The target is a bacterial acyl-CoA thioesterase: MGIVYHANYLKWLEIGRTELLREMGIVYVELEATGYNLPLTEVCCHYLAPARYDDFILVETGIDYLKRASIKFNYTIWDEKKEKALVEGYSIHAFTNNKGKMVRAPKEVVEKIKEYM

The starting binder is a nanobody: QVQLVESGGGSVQAGGSLRLSCAASGSISDFIAMAWFRQAPGKGREGVAVINQGSRYADAVKGRFTISQDNAKNTLYLQMNSLKPEDTAMYYCAAVFYFRKGGTYWEPEGYQYWGQGTQVTVSS

Backbone model:
Amino acid sequence: MGIVYHANYLKWLEIGRTELLREMGIVYVELEATGYNLPLTEVCCHYLAPARYDDFILVETGIDYLKRASIKFNYTIWDEKKEKALVEGYSIHAFTNNKGKMVRAPKEVVEKIKEYM
Amino acid sequence: QVQLVESGGGSVQAGGSLRLSCAASGSISDFIAMAWFRQAPGKGREGVAVINQGSRYADAVKGRFTISQDNAKNTLYLQMNSLKPEDTAMYYCAAVFYFRKGGTYWEPEGYQYWGQGTQVTVSS
């Protein structure tokens, strides 16, 4: 039986953070249209235990912190009963302008994120 | 923004079959899970079937119901066989990309997107 490849986990993490932001009213394409980007600066995954292709997994996504010019997401992938963590990880993203320079997170974005934290 | 629309509900006699469909406006392959929930009058929503990497079923429907999906059509299905009067309920399609802390597949609060529901009525 197959083991879930590491790349599959990274796709699920990306989808999770994108949809978490969308729930807050923060859509990447709209953010970019107003002159801001949110590039990844760091990602880490600890692969704690293997999962088989047929195993049920639970992907948990949240926000660890919001700083003046950065945001950190946390992730845990659990087994079906949420008894064993299979993957733990995080990603850190910077707020930048269209020239790639770090800038302060837009006020509206900060307010939306603080409502969820 | 994902929209889910259920269809295929109706009235049947006990022992009959129905197939529910849930059409999605976006790609269903990106969801970590999709599910069918049901709500009988005066009761809360309860999980019926969940599809993730595999499929799981509530005890009350095991062996009678089958959840499946067609990624090309962006459609989730619930084949319901050997229907019983206690299966009478409004059936809802649900989908999720990720769970917040405390979420589970079997609790309605874990799901991000919901359809409007389709009624299934099973007569004795």

The site spans the target's helical residues from K11 to E23, a strand from L58 to T61, and loops carrying F56 and E80. Numbering is sequential along each chain, rather than by an antibody scheme. All structures and binding outcomes here are computed, not measured. Each variant makes replacements in the reference, the best nanobody so far, and is compared with it.

## Variant 1: R56Q, F99Y

R56 in CDR2 touches target F56 and forms a salt bridge with target E80. F99 in CDR3 rests on target L58 and pairs backbones with target V59 and T61. With R56Q and F99Y, would binding stay the same?

No, predicted binding falls sharply, and no reliable pose emerges. Either the lost charge or the added hydroxyl could be responsible.

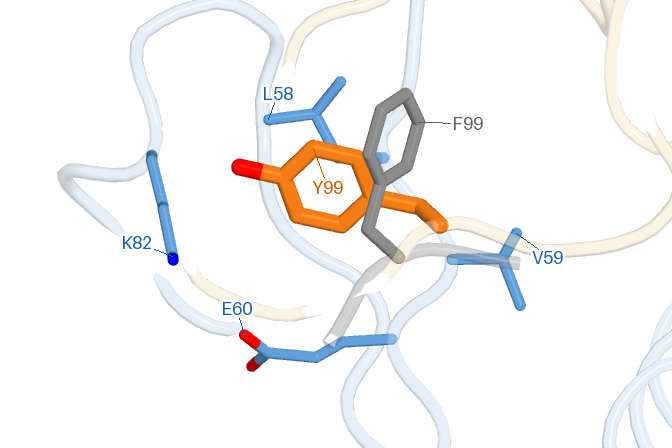
F99Y is shown with the old side chain gray, the new one orange, and target L58, V59, E60 and K82 blue. Dashes in these pictures mark polar contacts in a single prediction; a bond that most other predictions lack is treated as absent in the text.

## Variant 2: S55G, F99I

S55 in CDR2 grazes target F56, while F99 lies along the target strand. Do S55G and F99I raise binding?

They don't; they greatly lower predicted binding and leave the nanobody's placement uncertain. Branched isoleucine may fit the strand poorly, or glycine may loosen CDR2.

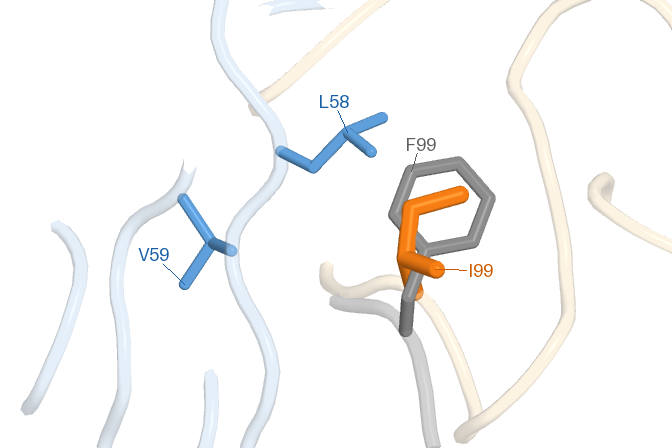
F99I appears beside target L58 and V59.

## Variant 3: R100I, G103H, Y105M

In CDR3, R100 pairs with target E23 and leans on target Y116, and G103 skims target L58 and K82. Y105 covers target F56, I57 and L58, hydrogen-bonding to the I57 backbone. Do R100I, G103H and Y105M hold the target more firmly?

No, far less firmly in the prediction, with no dependable pose. Lost charge, added bulk and a missing ring are all plausible causes.

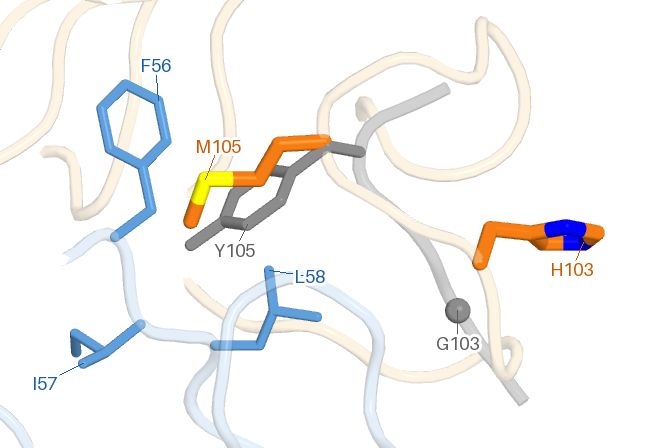
Y105M and G103H appear with target F56, I57 and L58.

## Variant 4: G54L, Q112R

G54 in CDR2 brushes target D54 and F56, and Q112 in CDR3 hydrogen-bonds to target E23. If G54L and Q112R were the only differences, would binding remain the same?

Yes, predicted binding is about the same. Leucine packs against target D54 and F56, and arginine forms a salt bridge with target E23. Losses elsewhere, including the bridge from binder D30 to target K11, may offset these gains. Neither replacement is kept.

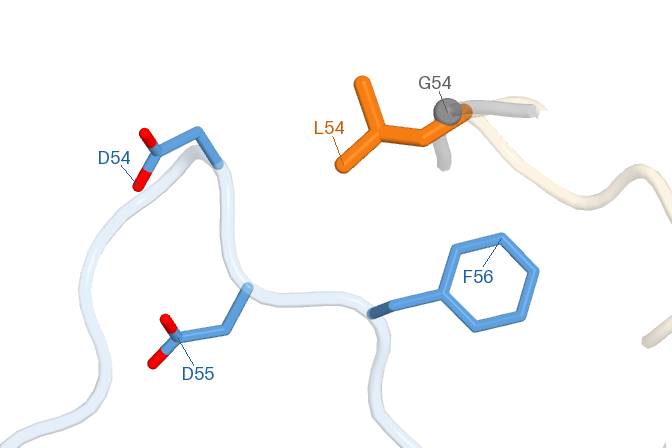
G54L is shown near target D54, D55 and F56.

## Variant 5: F97Y

F97 in CDR3 lies against target I15 and E19. Does F97Y raise binding?

It doesn't; predicted binding is flat, so the reference stays. Tyrosine touches the same residues, suggesting that its hydroxyl adds little.

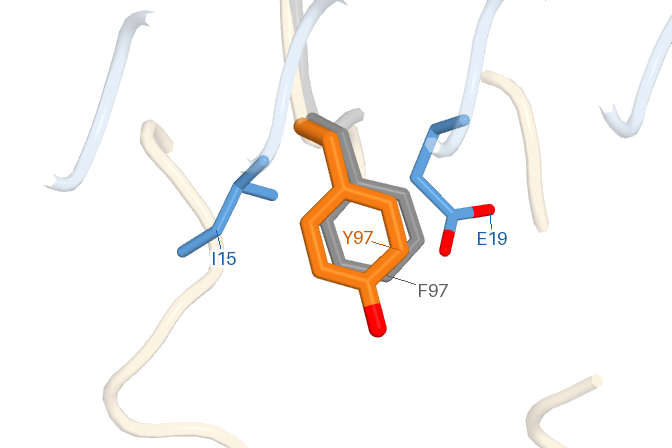
F97Y appears beside target I15 and E19.

## Variant 6: N52K, F97N

N52 in CDR2 touches target F56 and hydrogen-bonds to the backbone of target I57, while F97 covers target I15 and E19. Is the target bound more firmly with N52K and F97N?

No, it is expected to be bound much less firmly, and the pose is unresolved. Lysine may be too long here, or asparagine too small and polar to replace a ring.

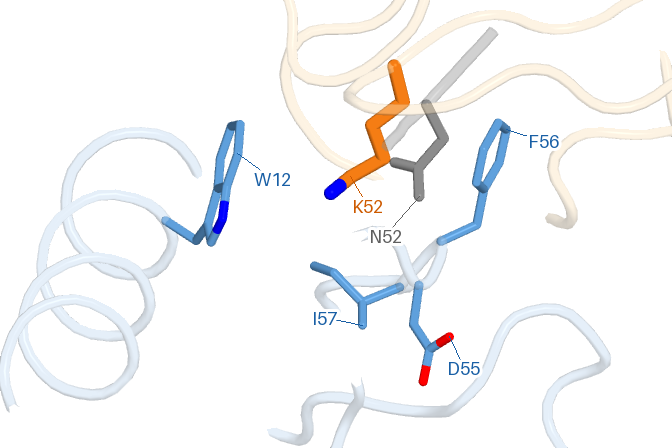
N52K is shown among target W12, D55, F56 and I57.

## Variant 7: I32L, V50L, F97Y

I32 in CDR1 contacts target W12, I57 and V59, V50 in CDR2 meets target F56, and F97 meets target I15 and E19. Would I32L, V50L and F97Y leave binding unchanged?

No, predicted binding increases greatly, and this becomes the reference. The new residues keep the old partners, except that L32 leaves target I57. Binder Y113 gains packing against target E19, while binder N52 and Q53 lose hydrogen bonds to the target backbone. The leucines may fit the hydrophobic surface better, but the contacts neither explain the gain nor single out one replacement.

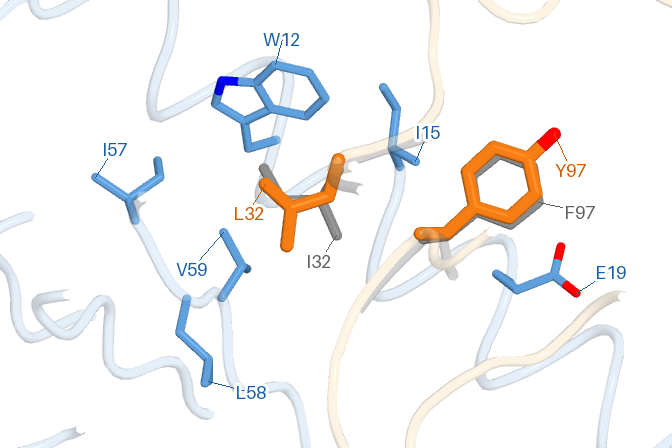
I32L and F97Y appear with target W12, I15, E19 and I57 to V59.

## Variant 8: D30N, I51V, Y105F

D30 in CDR1 forms a salt bridge with target K11 and touches target I15. I51 in CDR2 grazes target F56, and Y105 hydrogen-bonds to target I57. Do D30N, I51V and Y105F raise binding?

They don't; modelled binding is level, and none is kept. The bridge and hydroxyl bond disappear, but F105 retains its packing and reaches target E80. Hydrogen bonds regained by binder N52 and Q112 may compensate.

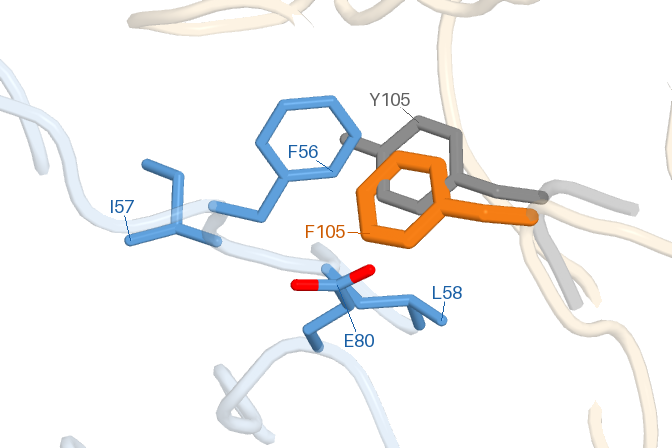
Y105F is shown against target F56, I57, L58 and E80.

## Variant 9: G54L

Binder G54 now only brushes target F56. Does G54L alone leave the target bound more firmly?

Yes, more firmly by prediction, and it joins the reference. Leucine settles against target D54 and F56, probably covering surface that glycine cannot reach. Its flat result in variant 4 comes with a different background and a second replacement.

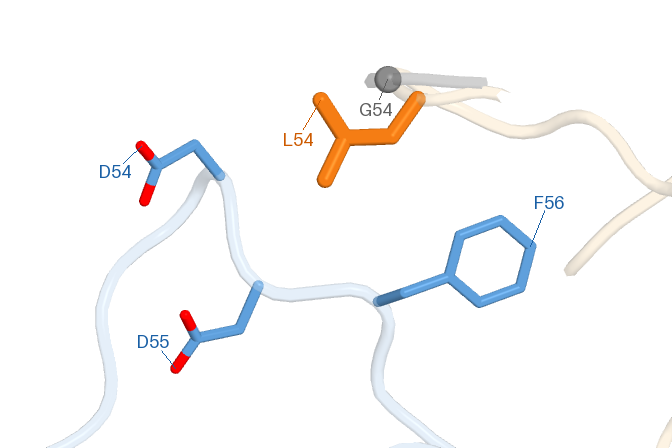
G54L appears beside target D54, D55 and F56.

## Variant 10: R56N, R100I

Binder R56 and R100 form salt bridges with target E80 and E23, respectively. Would binding hold steady with R56N and R100I?

No, computed binding drops steeply, without a trustworthy pose. Removing both positive charges opposite the glutamates is a likely cause.

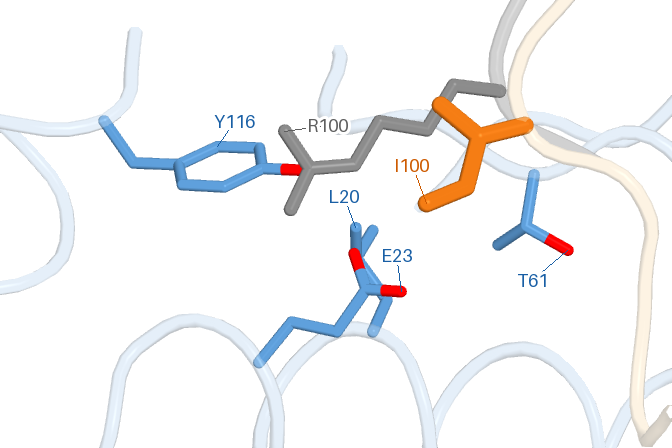
R100I is shown with target L20, E23, T61 and Y116.

## Variant 11: R100Y, Y105K

Binder R100 contacts target E23 and Y116, and binder Y105 covers target F56 to L58. Do R100Y and Y105K strengthen binding?

They don't; predicted binding is much weaker, and the arrangement is uncertain. Tyrosine cannot form a salt bridge, and lysine probably suits the hydrophobic patch poorly.

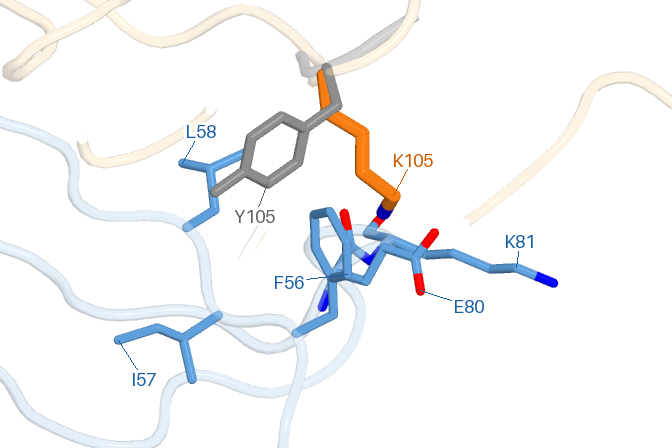
Y105K, laid onto the reference's pose, appears with target F56, I57, L58, E80 and K81.

## Variant 12: L50V, R100S, K101R

Binder L50 touches target F56. In CDR3, R100 pairs with target E23 and K101 rests against target E60. Do L50V, R100S and K101R give a firmer hold?

No, the predicted hold is far weaker, with no convincing pose. Serine lacks arginine's reach and charge, though the other replacements may also contribute.

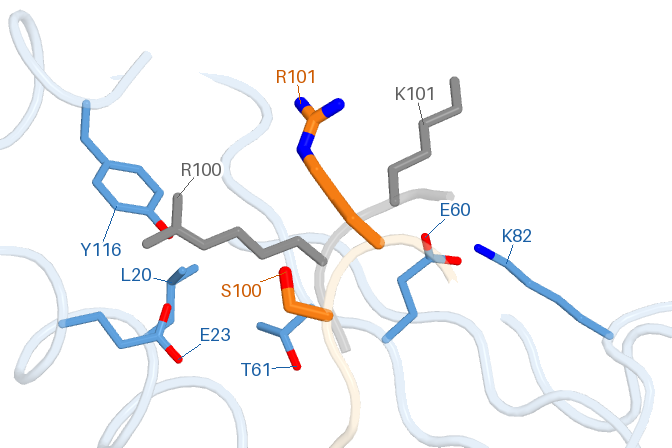
R100S and K101R are shown near target E23, E60, K82 and Y116.

## Variant 13: Y97F, Y98S, R100K

Y98 in CDR3 nestles among target G16, E19, L20, E23 and T61, hydrogen-bonding to E23. Nearby, Y97 touches target I15 and E19, and R100 meets target E23 and Y116. Would binding stay the same with Y97F, Y98S and R100K?

No, it is predicted to decrease greatly. F97 and K100 preserve their contacts, whereas S98 hydrogen-bonds to target V59 and T61 but loses the ring's packing. That loss is the likeliest cause, although it is not tested alone.

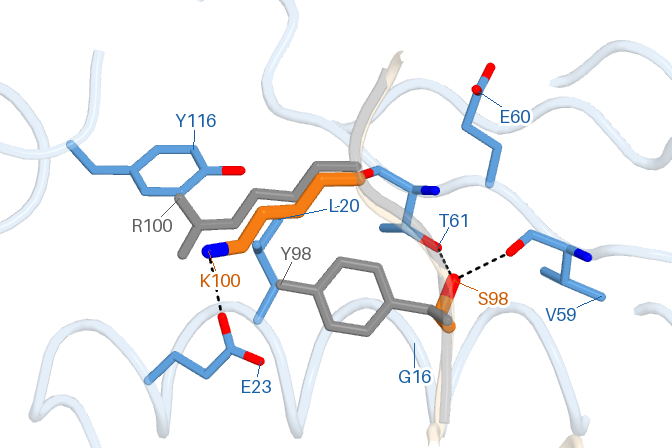
Y98S and R100K appear among target G16, L20, E23, V59, T61 and Y116.

## Variant 14: N52F

Binder N52 sits against target F56. Does N52F raise binding?

It doesn't; it sharply lowers predicted binding, and no pose is well supported. Together with the variant containing N52K, this suggests little room for a larger side chain.

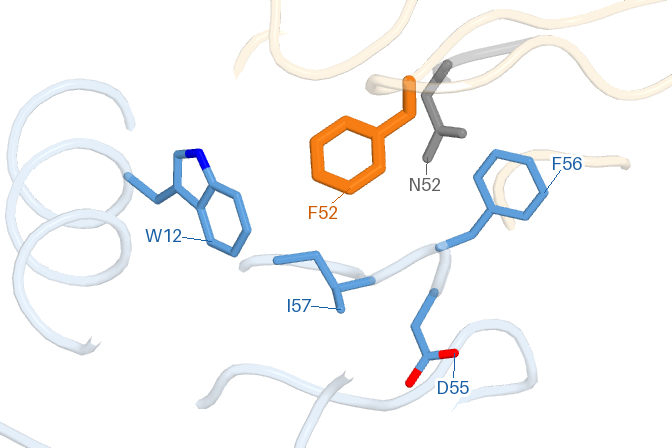
N52F is shown among target W12, D55, F56 and I57.

## Variant 15: D30A, L32Y

In the reference's CDR1, D30 touches target I15 and L32 touches target V59. Is the target held more firmly with D30A and L32Y?

No, much less firmly as modelled, and the nanobody cannot be placed reliably. Tyrosine may crowd the strand, or alanine may give up useful contact.

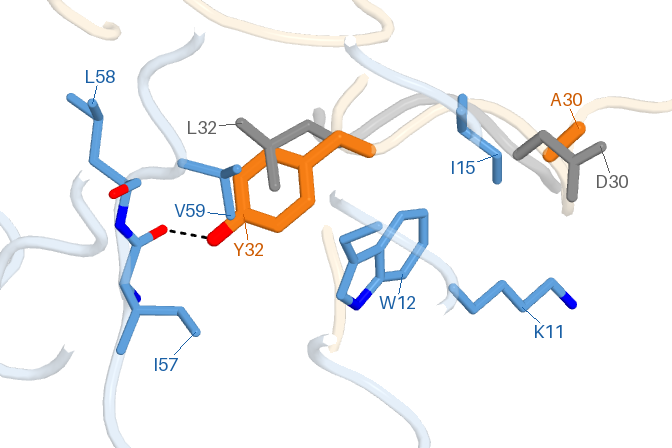
L32Y and D30A appear with target K11, W12, I15 and I57 to V59.

## Variant 16: S55T, Q112R

Binder S55 skims target F56, and binder Q112 scarcely reaches target E19 and E23. Would binding remain the same with S55T and Q112R?

No, predicted binding increases, and both are kept. T55 remains peripheral, while R112 forms a salt bridge with target E23. Binder Y105 and W106 gain contacts with target E80, and binder G102 loses a hydrogen bond to target E60. The new bridge plausibly helps, though variant 4 has it without a net gain.

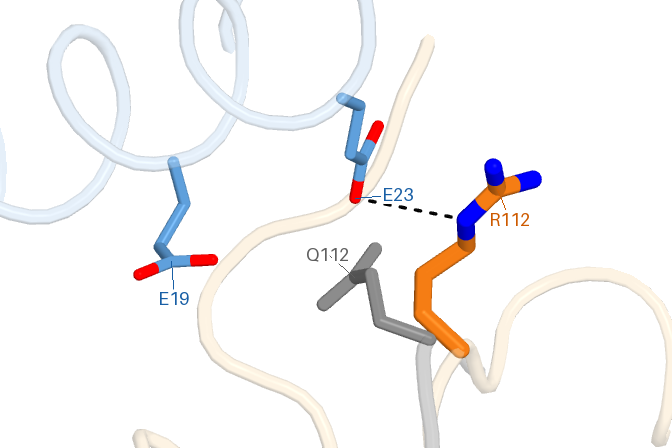
Q112R is shown beside target E19 and E23.

## What the predictions favor

Variant 16 is the best overall, carrying I32L, V50L, G54L, S55T, F97Y and Q112R. It is predicted to bind far better than the start, through a confidently modelled interface.

Its sequence is: QVQLVESGGGSVQAGGSLRLSCAASGSISDFLAMAWFRQAPGKGREGVALINQLTRYADAVKGRFTISQDNAKNTLYLQMNSLKPEDTAMYYCAAVYYFRKGGTYWEPEGYRYWGQGTQVTVSS

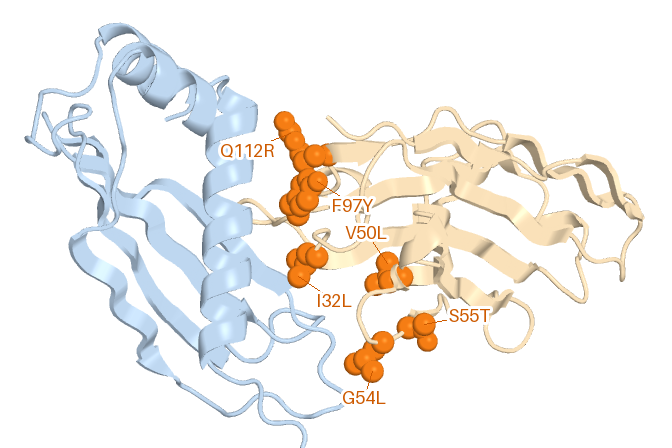
The whole complex shows the target in pale blue and the binder in pale orange, with replaced side chains as orange spheres.

The predictions favor a CDR3 that lays rings across the site: phenylalanine or tyrosine at 97 on target I15 and E19, Y98 between helix and strand, F99 pairing its backbone with the strand, and an aromatic at 105 over target F56 to L58. They also favor positive charges facing the glutamates, with binder R100 and R112 at target E23 and binder R56 at target E80. Leucines at binder positions 32, 50 and 54 complete the packing around target W12, V59 and F56.

The predictions argue against bulk at binder position 52. Variants that replace R56, F99 or R100, remove the ring at 97, 98 or 105, or put tyrosine at 32 also fare much worse, although each of these warnings rests on combined replacements.